# Refining a minibinder against a bacterial YbjN domain protein

The target was a bacterial YbjN domain-containing protein, and the sequence used may represent a single domain of it.

Target sequence: MSNWDKDSFIEHMRENCSREIAKIGEAIIQFAEQHASDISWGRGTDHGTMTYRCDSDDGNLPLFHMTSIGQLNLQINFMRSKEIPPMVIRDVVIKLESNFLMDYDEDGYPSDVFVSMEDLFHTQSQVDKFIKTMEGATYRLKQ

The starting design, a helical minibinder of 73 residues: QTEAEYFLSENFRMQMDANPDDPDYMGHMYDQMKKLMENPDELRKQLSPEQFRQLQQNYDEIKQRYEELKAEQ

This is the structural model for those sequences.
């Protein structure tokens, strides 16, 4: 079982992703270092998985994962399974749907899955909005 | 993709690799699989015997990991 850390994760992104995706990954890591309650890097043998965690009344919650091969997993259905106020979840989901042009309704999105960051981030505005959405969610969950 | 297919997929494996030490996350995954495994006759209609055996093994793995994490707290 491999033990990943920030440095090995970033190096792997630089080797395995486009320059643009690796830069987005580094920006997300910088955001995570400033705002997450905890960060983990995964134990996968093939690549690392960064997990952004936020303290809340319902425990230390993973909000999203990012892999060192340029994938993102939004923990939308995980958040729905917790006793989080519905308006907090609704606000986050609406912003993510608008930013990524996705439908995250339970009927069409029954499981939280990894998707390519190349399919999500086409503009810098989408990166900035994702970060702002995660920052806002983090703030509201810590209350 | 059915819920059974998700738990047989690389997405499931990647989630297990991402959160190996998180009891809340393992509990969430365990609860989902437990609900799925409550209807084994329906699963056998959808899955080959080999797939069903693999699904059972994945379920046992989550259960064991979740119980280990609870014991460490």
């Amino acid at each position: 079982m491999s033990n990943w850390d920030k440095d090995s994760f970033i190096e792997h992104m630089r080797e395995n992703c486009s320059r643009e995706i690796a830069k987005i990954g580094e920006a997300i890591i910088q955001f995570a270092e400033q705002h997450a309650s905890d960060i983990s890097w995964g134990r996968g043998t093939d690549h690392g998985t960064m997990t952004y965690r936020c303290d809340s009344d319902d425990g230390n919650l993973p909000l999203f994962h990012m892999t060192s091969i340029g994938q993102l997993n939004l923990q939308i259905n995980f958040m729905r399974s917790k006793e989080i106020p519905p308006m907090v979840i609704r606000d986050v989901v609406i912003k993510l749907e608008s930013n990524f042009l996705m439908d995250y309704d339970e009927d069409g999105y029954p499981s939280d899955v990894f998707v390519s960051m190349e399919d999500l981030f086409h503009t810098q505005s989408q990166v900035d909005k994702f970060i702002k959405t995660m920052e806002g969610a983090t703030y509201r969950l810590k209350q | 993709q059915t819920e059974a297919e998700y738990f047989l997929s690389e997405n499931f494996r990647m989630q297990m690799d991402a959160n190996p030490d998180d009891p809340d996350y393992m509990g969430h995954m365990y609860d989902q699989m437990k609900k799925l495994m409550e209807n084994p006759d329906e699963l056998r209609k959808q899955l080959s015997p080999e797939q069903f055996r693999q699904l059972q093994q994945n379920y046992d793995e989550i259960k064991q990991r979740y119980e280990e994490l609870k014991a460490e707290q």

The site spanned strands, loops and a helix of the target. The binder's second helix lay against target Val113 and Phe114, hydrogen bonding to the backbone of their loop and to His65 on a strand. The binder loop that followed met target Arg43 and Arg53, and the third helix rested on target Phe78 and Ser81.

All structures and outcomes described here were computed, and none was measured in an experiment. Each variant was made from the best design so far, called the incumbent, and compared with it. Edits always refer to the binder.

## 1. Q15N/E72R

Predicted affinity rose with Q15N/E72R, and this variant became the incumbent. In the binder's second helix, Gln15 had hydrogen bonded to target His65 and the Asp112 backbone while leaning on Phe114. The shorter Asn15 kept the backbone bond but exchanged the other contacts for a hydrogen bond to target Asn73. Binder Ala18 also lost its contact with target Thr49.

Position 72, in the fifth helix, had no lasting contact as either glutamate or arginine. A better-placed amide at position 15 was therefore the likelier explanation, although neither edit was tried alone.

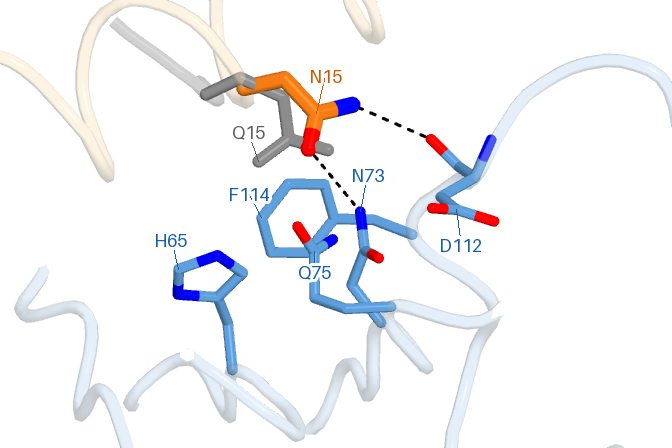
Q15N, with the old side chain in gray, the new one in orange, and target His65, Asn73, Gln75, Asp112 and Phe114 in blue. In every panel, a dashed line is a polar contact in that particular model; a bond that most other predictions lack is treated as absent in the text.

## 2. N11T

The N11T variant was expected to be a far weaker binder. Asn11, in the second helix, had rested against target Val113 and hydrogen bonded to the backbone of Phe114. With threonine there, the binder could not be placed reliably on the target. Threonine is shorter and branches close to the main chain, so it may have been unable to reach the same backbone partner.

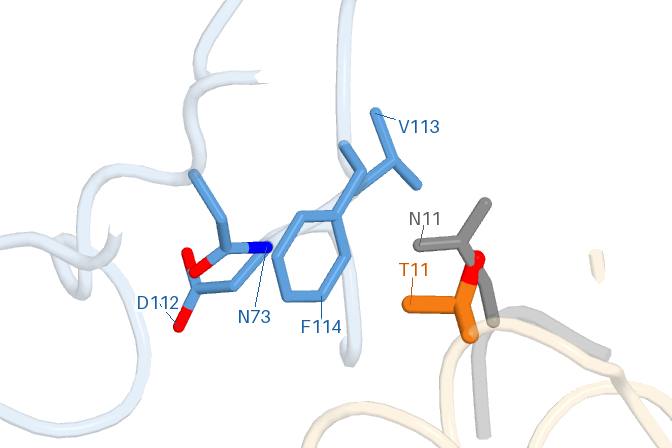
N11T beside target Asn73, Asp112, Val113 and Phe114.

## 3. N19Q

N19Q lowered the predicted affinity. In the incumbent, Asn19 of the second helix hydrogen bonded to target His65. Glutamine kept that bond, added others to target Arg53 and Gln75, and pressed against Pro62 and His65.

These richer contacts did not explain the decline. A longer, more flexible side chain can cost more to hold in place, but that was only a possibility here.

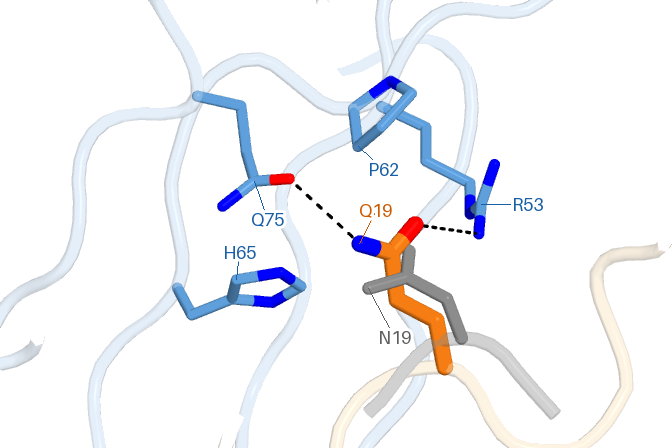
N19Q among target Arg53, Pro62, His65 and Gln75.

## 4. M14Y/D24M

With M14Y/D24M, predicted affinity fell steeply. Binder Met14, in the second helix, had lain against target Phe114, while Asp24, in the third, had formed a salt bridge with target Lys82. The variant gave no dependable model of the complex.

Methionine could not replace the charge at position 24, and a rigid tyrosine ring may have fitted poorly where the flexible Met14 had been. Either edit, or both, could have been responsible.

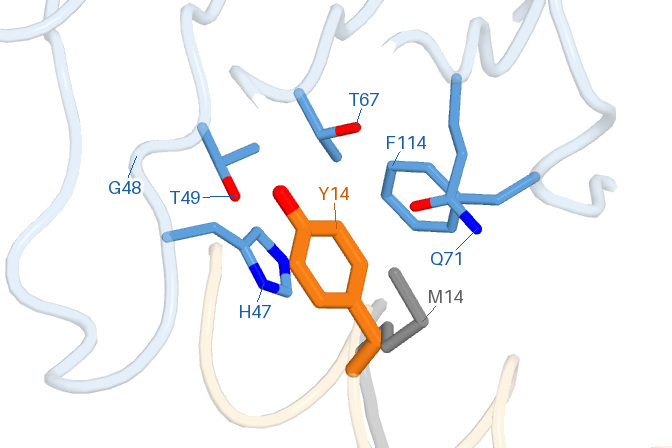
M14Y overlaid on the incumbent's pose, near target His47, Thr49, Thr67, Gln71 and Phe114.

## 5. Q1R/D22E

Q1R/D22E was expected to give a weaker binder. At the binder's amino terminus, Gln1 had only grazed target Pro110, whereas arginine settled against it and hydrogen bonded to the Tyr109 backbone. In the loop after the second helix, Glu22 preserved the salt bridge that Asp22 had made with target Arg53. No contact was visibly lost, so the cause remained unclear.

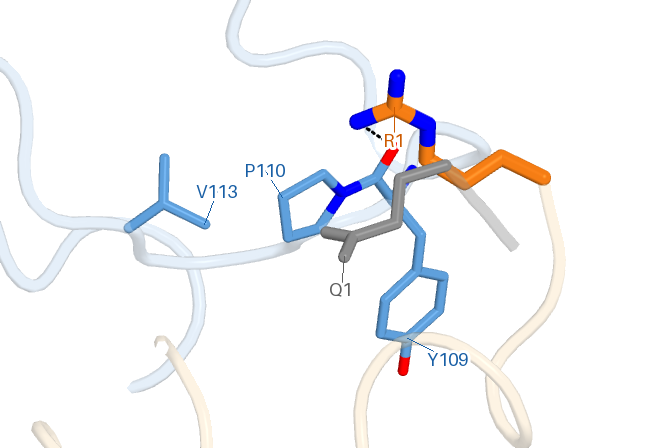
Q1R next to target Tyr109, Pro110 and Val113.

## 6. N11A/H28Q

A large fall in predicted affinity followed N11A/H28Q. The variant had no trustworthy bound arrangement, leaving only the old contacts as evidence. Alanine lacks the polar group with which binder Asn11 had bonded to the target's Phe114 backbone. In the third helix, glutamine removed the ring of His28, which had touched target Phe78 and Ser81 and hydrogen bonded to the latter. The result echoed N11T, but the share due to each edit was unknown.

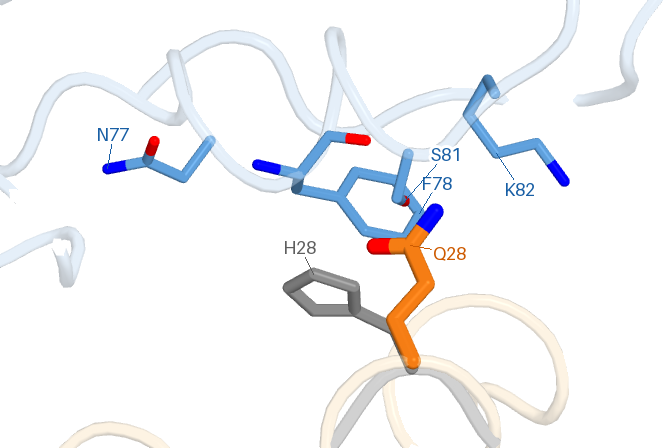
H28Q superimposed on the incumbent's pose, with target Asn77, Phe78, Ser81 and Lys82.

## 7. Y6F/A18Y/D24G

The variant carrying Y6F/A18Y/D24G was expected to be a much weaker binder. In the incumbent, Tyr6 of the first helix sat against target Ser111, Ala18 of the second against His65, and Asp24 paired with Lys82. The new complex was too uncertain for its contacts to be read.

Phenylalanine removed only a hydroxyl, but tyrosine at position 18 put a large ring in place of a methyl group. Glycine at position 24 removed the charge and may have loosened the helix. These possible causes could not be separated.

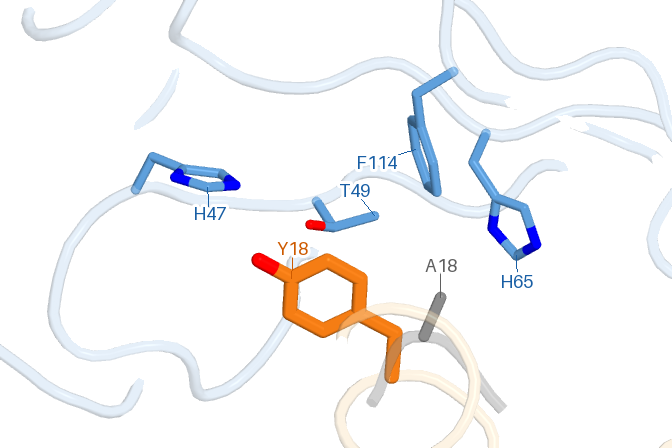
A18Y laid over the incumbent's pose, facing target His47, Thr49, His65 and Phe114.

## 8. A18T

A18T alone sent predicted affinity sharply down. The methyl group of binder Ala18 had nestled against target His65, and with threonine no convincing placement emerged. The position probably had little spare room, which would also fit the earlier variant containing A18Y. Threonine's lower preference for helices may have added to the penalty.

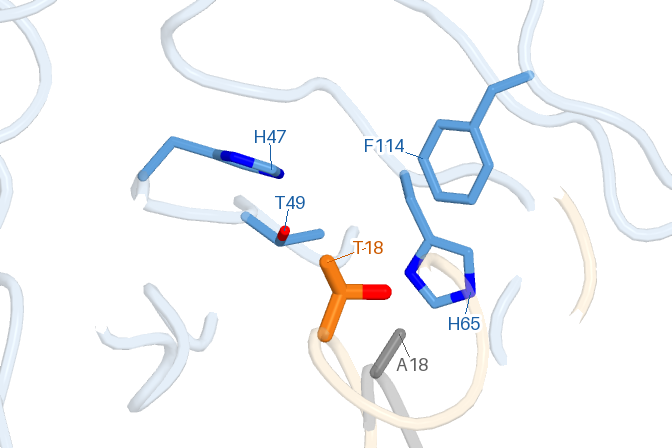
A18T with target His47, Thr49, His65 and Phe114.

## 9. H28W

H28W was expected to give a stronger binder, and it was carried forward. Like histidine, Trp28 lay against target Phe78 and Ser81. It gave up the hydrogen bond to Ser81 but extended to Asn77, and elsewhere binder Asn19 gained a hydrogen bond to target Gln75.

The broader ring probably covered this target helix more fully, outweighing the lost bond. A preference for an aromatic surface here was also consistent with the variant containing H28Q.

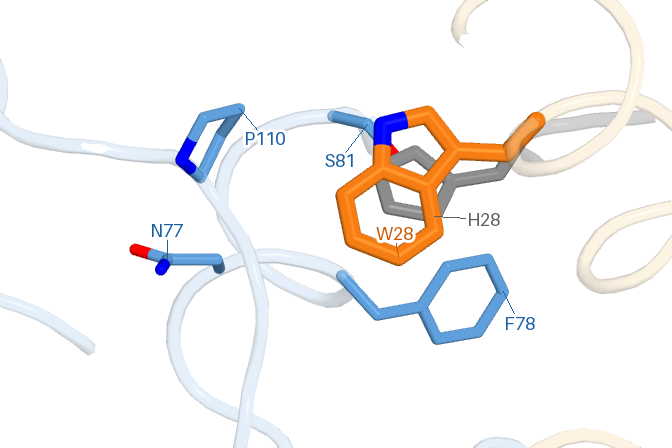
H28W alongside target Asn77, Phe78, Ser81 and Pro110.

## 10. N11D/P20A/Q32H

N11D/P20A/Q32H raised the predicted affinity, and all three edits entered the incumbent. Binder Asp11, close to asparagine in shape, retained both the contact with target Val113 and the hydrogen bond to the Phe114 backbone. Pro20, in the loop, had only brushed target Arg43, and alanine made no persistent contact. In the third helix, Gln32 had been marginally in touch with target Pro110, whereas His32 rested on Tyr109.

The new meeting of rings may have helped, as may a carboxylate's strength as a hydrogen bond acceptor, but no single edit could be credited.

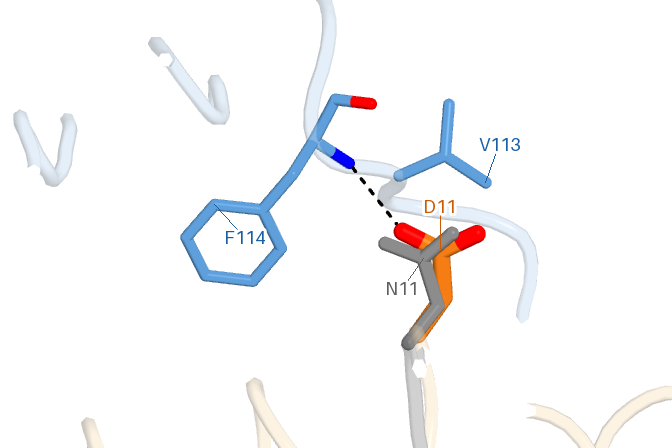
N11D beside target Val113 and Phe114.

## 11. Y6L/N15L

Predicted affinity fell with Y6L/N15L. Binder Tyr6 by now lay against target Pro110, and leucine did the same. Leu15 touched target Phe114 but could not make the hydrogen bonds that Asn15 had formed with Asn73, Gln75 and the Asp112 backbone.

Other contacts shifted too. Binder Asp11 gained packing against target Phe114, and binder Tyr25 against Gln75, while Ala18 lost its contact with His65 and Asn19 its bond to Gln75. Placing a hydrocarbon among polar partners at position 15 was a plausible cause, though Y6L may have contributed.

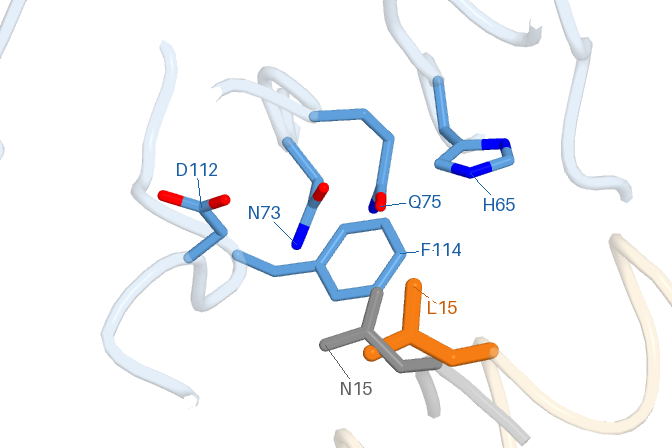
N15L among target His65, Asn73, Gln75, Asp112 and Phe114.

## 12. D24Y

The D24Y variant was expected to be a far weaker binder. The salt bridge from binder Asp24 to target Lys82 disappeared, and tyrosine made only glancing contact with Phe78 and Lys82. Because this edit came alone, it showed that position 24 mattered, probably through its charge. The earlier variants containing D24M and D24G fitted that reading.

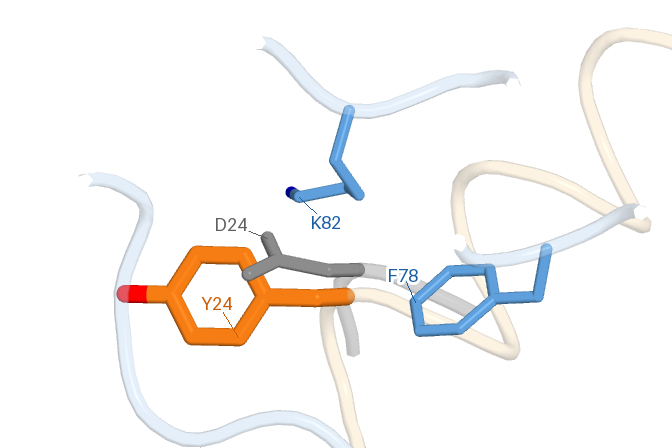
D24Y near target Phe78 and Lys82.

## 13. D11L/D24E

D11L/D24E brought a large drop in predicted affinity. Binder Leu11 spread over target Ser111, Val113 and Phe114 but lost the hydrogen bond to the Phe114 backbone. Glu24 kept the salt bridge with target Lys82, while binder Asn15 and Asn19 both lost their bonds to target Gln75.

Together with the threonine and alanine variants, this suggested that position 11 needed a side chain able to bond to the target backbone, and that extra packing was no substitute. The accompanying D24E prevented a firm assignment.

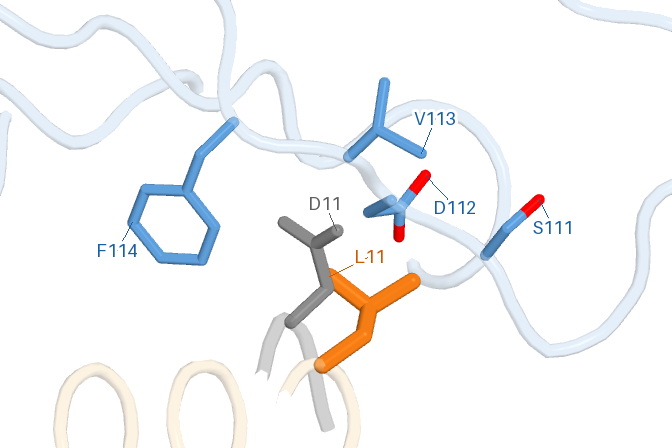
D11L with target Ser111, Asp112, Val113 and Phe114.

## 14. F7M/R44K

With F7M/R44K, predicted affinity rose, and the variant replaced the incumbent. Phe7, in the first helix, had leaned on target Pro110, but methionine had no stable contact. Position 44, in the fourth helix, had none before or after.

Binder Glu3 moved from target Tyr109 to Pro110, Tyr6 left Pro110, and Trp28 gained a hydrogen bond to Tyr109. Removing the phenyl ring may have let its neighbours settle differently around this target loop, but the edited residues' own contacts did not account for the gain.

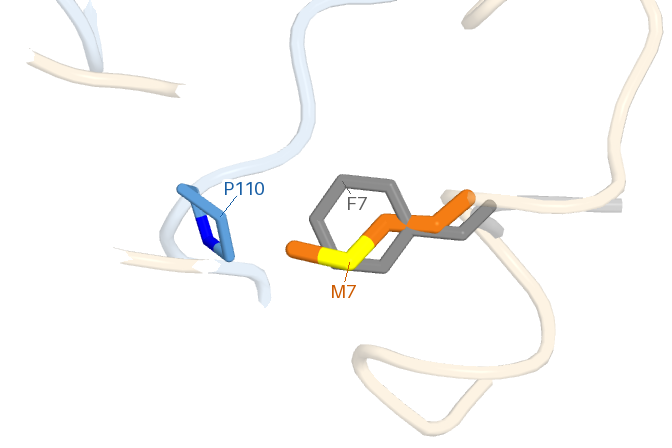
F7M and target Pro110.

## 15. D24E

On its own, D24E was expected to give a weaker binder. Glutamate formed a salt bridge with target Lys82 just as aspartate had, so the contacts offered no direct explanation. The extra methylene may have made the pairing less favorable in geometry or flexibility. The decline was milder than with D24Y, suggesting that charge mattered most but length also counted.

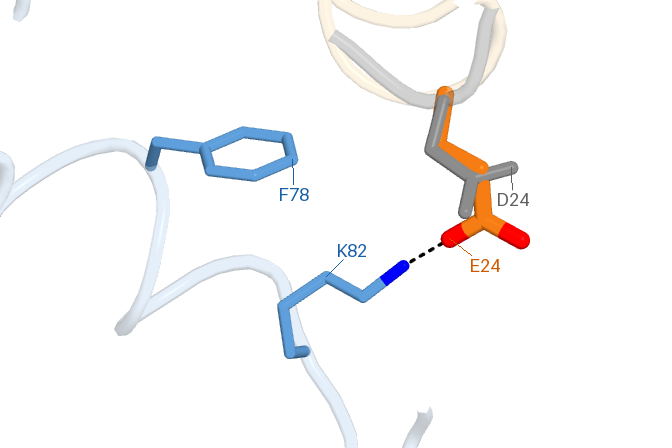
D24E beside target Phe78 and Lys82.

## 16. D17E

D17E left predicted affinity essentially unchanged, and the incumbent was retained. Asp17, in the second helix, had no sustained contact, and glutamate only skimmed target Arg43, Gly44 and Thr45. Such light contact at the edge of the site apparently added little.

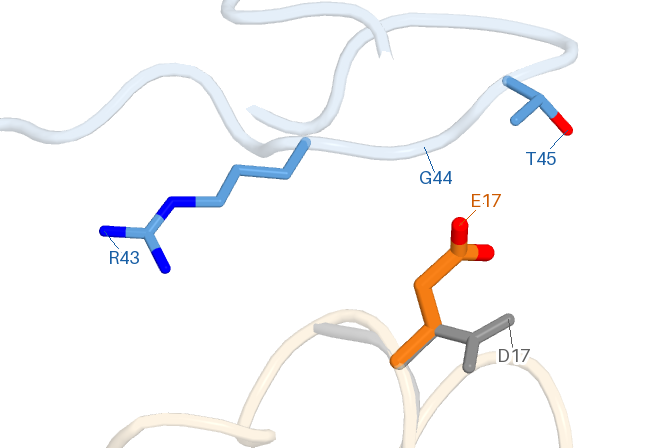
D17E near target Arg43, Gly44 and Thr45.

## The final design

The best design combined Q15N/E72R, H28W, N11D/P20A/Q32H and F7M/R44K. It was expected to be a far stronger binder than the starting design, and its interface was modelled with confidence.

Final sequence: QTEAEYMLSEDFRMNMDANADDPDYMGWMYDHMKKLMENPDELKKQLSPEQFRQLQQNYDEIKQRYEELKARQ

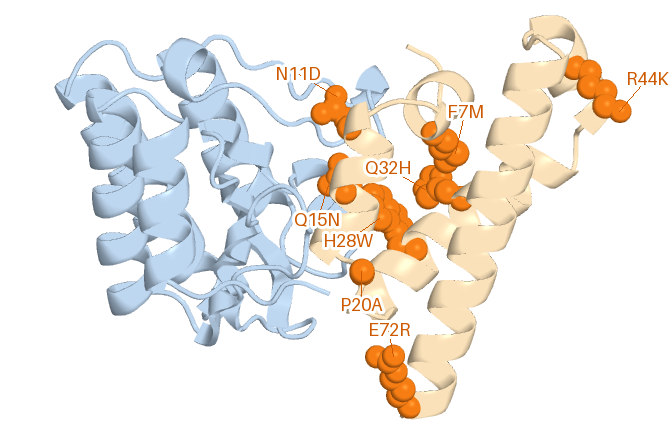
The whole final complex, with the target in pale blue, the binder in pale orange and the side chains that differ from the start as orange spheres.

## What this target wants from a binder

Along the binder's second helix, the predictions favored compact polar side chains: aspartate or asparagine at position 11 for the target's Phe114 backbone, Asn15 for target Asn73, Gln75 and the Asp112 backbone, and Asn19 for target His65 and Gln75. Between them, a small Ala18 suited target His65, and Met14 covered target Phe114, though it was never edited alone.

Acidic binder residues met the target's basic ones, pairing Asp21 with Arg43, Asp22 with Arg53 and Asp24 with Lys82. The evidence for aspartate was clearest at position 24. On the third helix, the predictions favored a large aromatic side chain at position 28, where tryptophan spanned the target's Phe78 helix and Tyr109 loop. Binder Tyr25 supported it against target Phe78, as did Met29 against Pro110 and His32 against Tyr109 and Pro110.

The predictions argued against removing the backbone bond at position 11, enlarging Ala18, lengthening Asn19, and neutralizing or lengthening Asp24. Less certainly, they also disfavored a hydrophobic residue at position 15. At these positions, a short side chain matched to its partner fared better than a larger one, even when the larger one touched more of the target.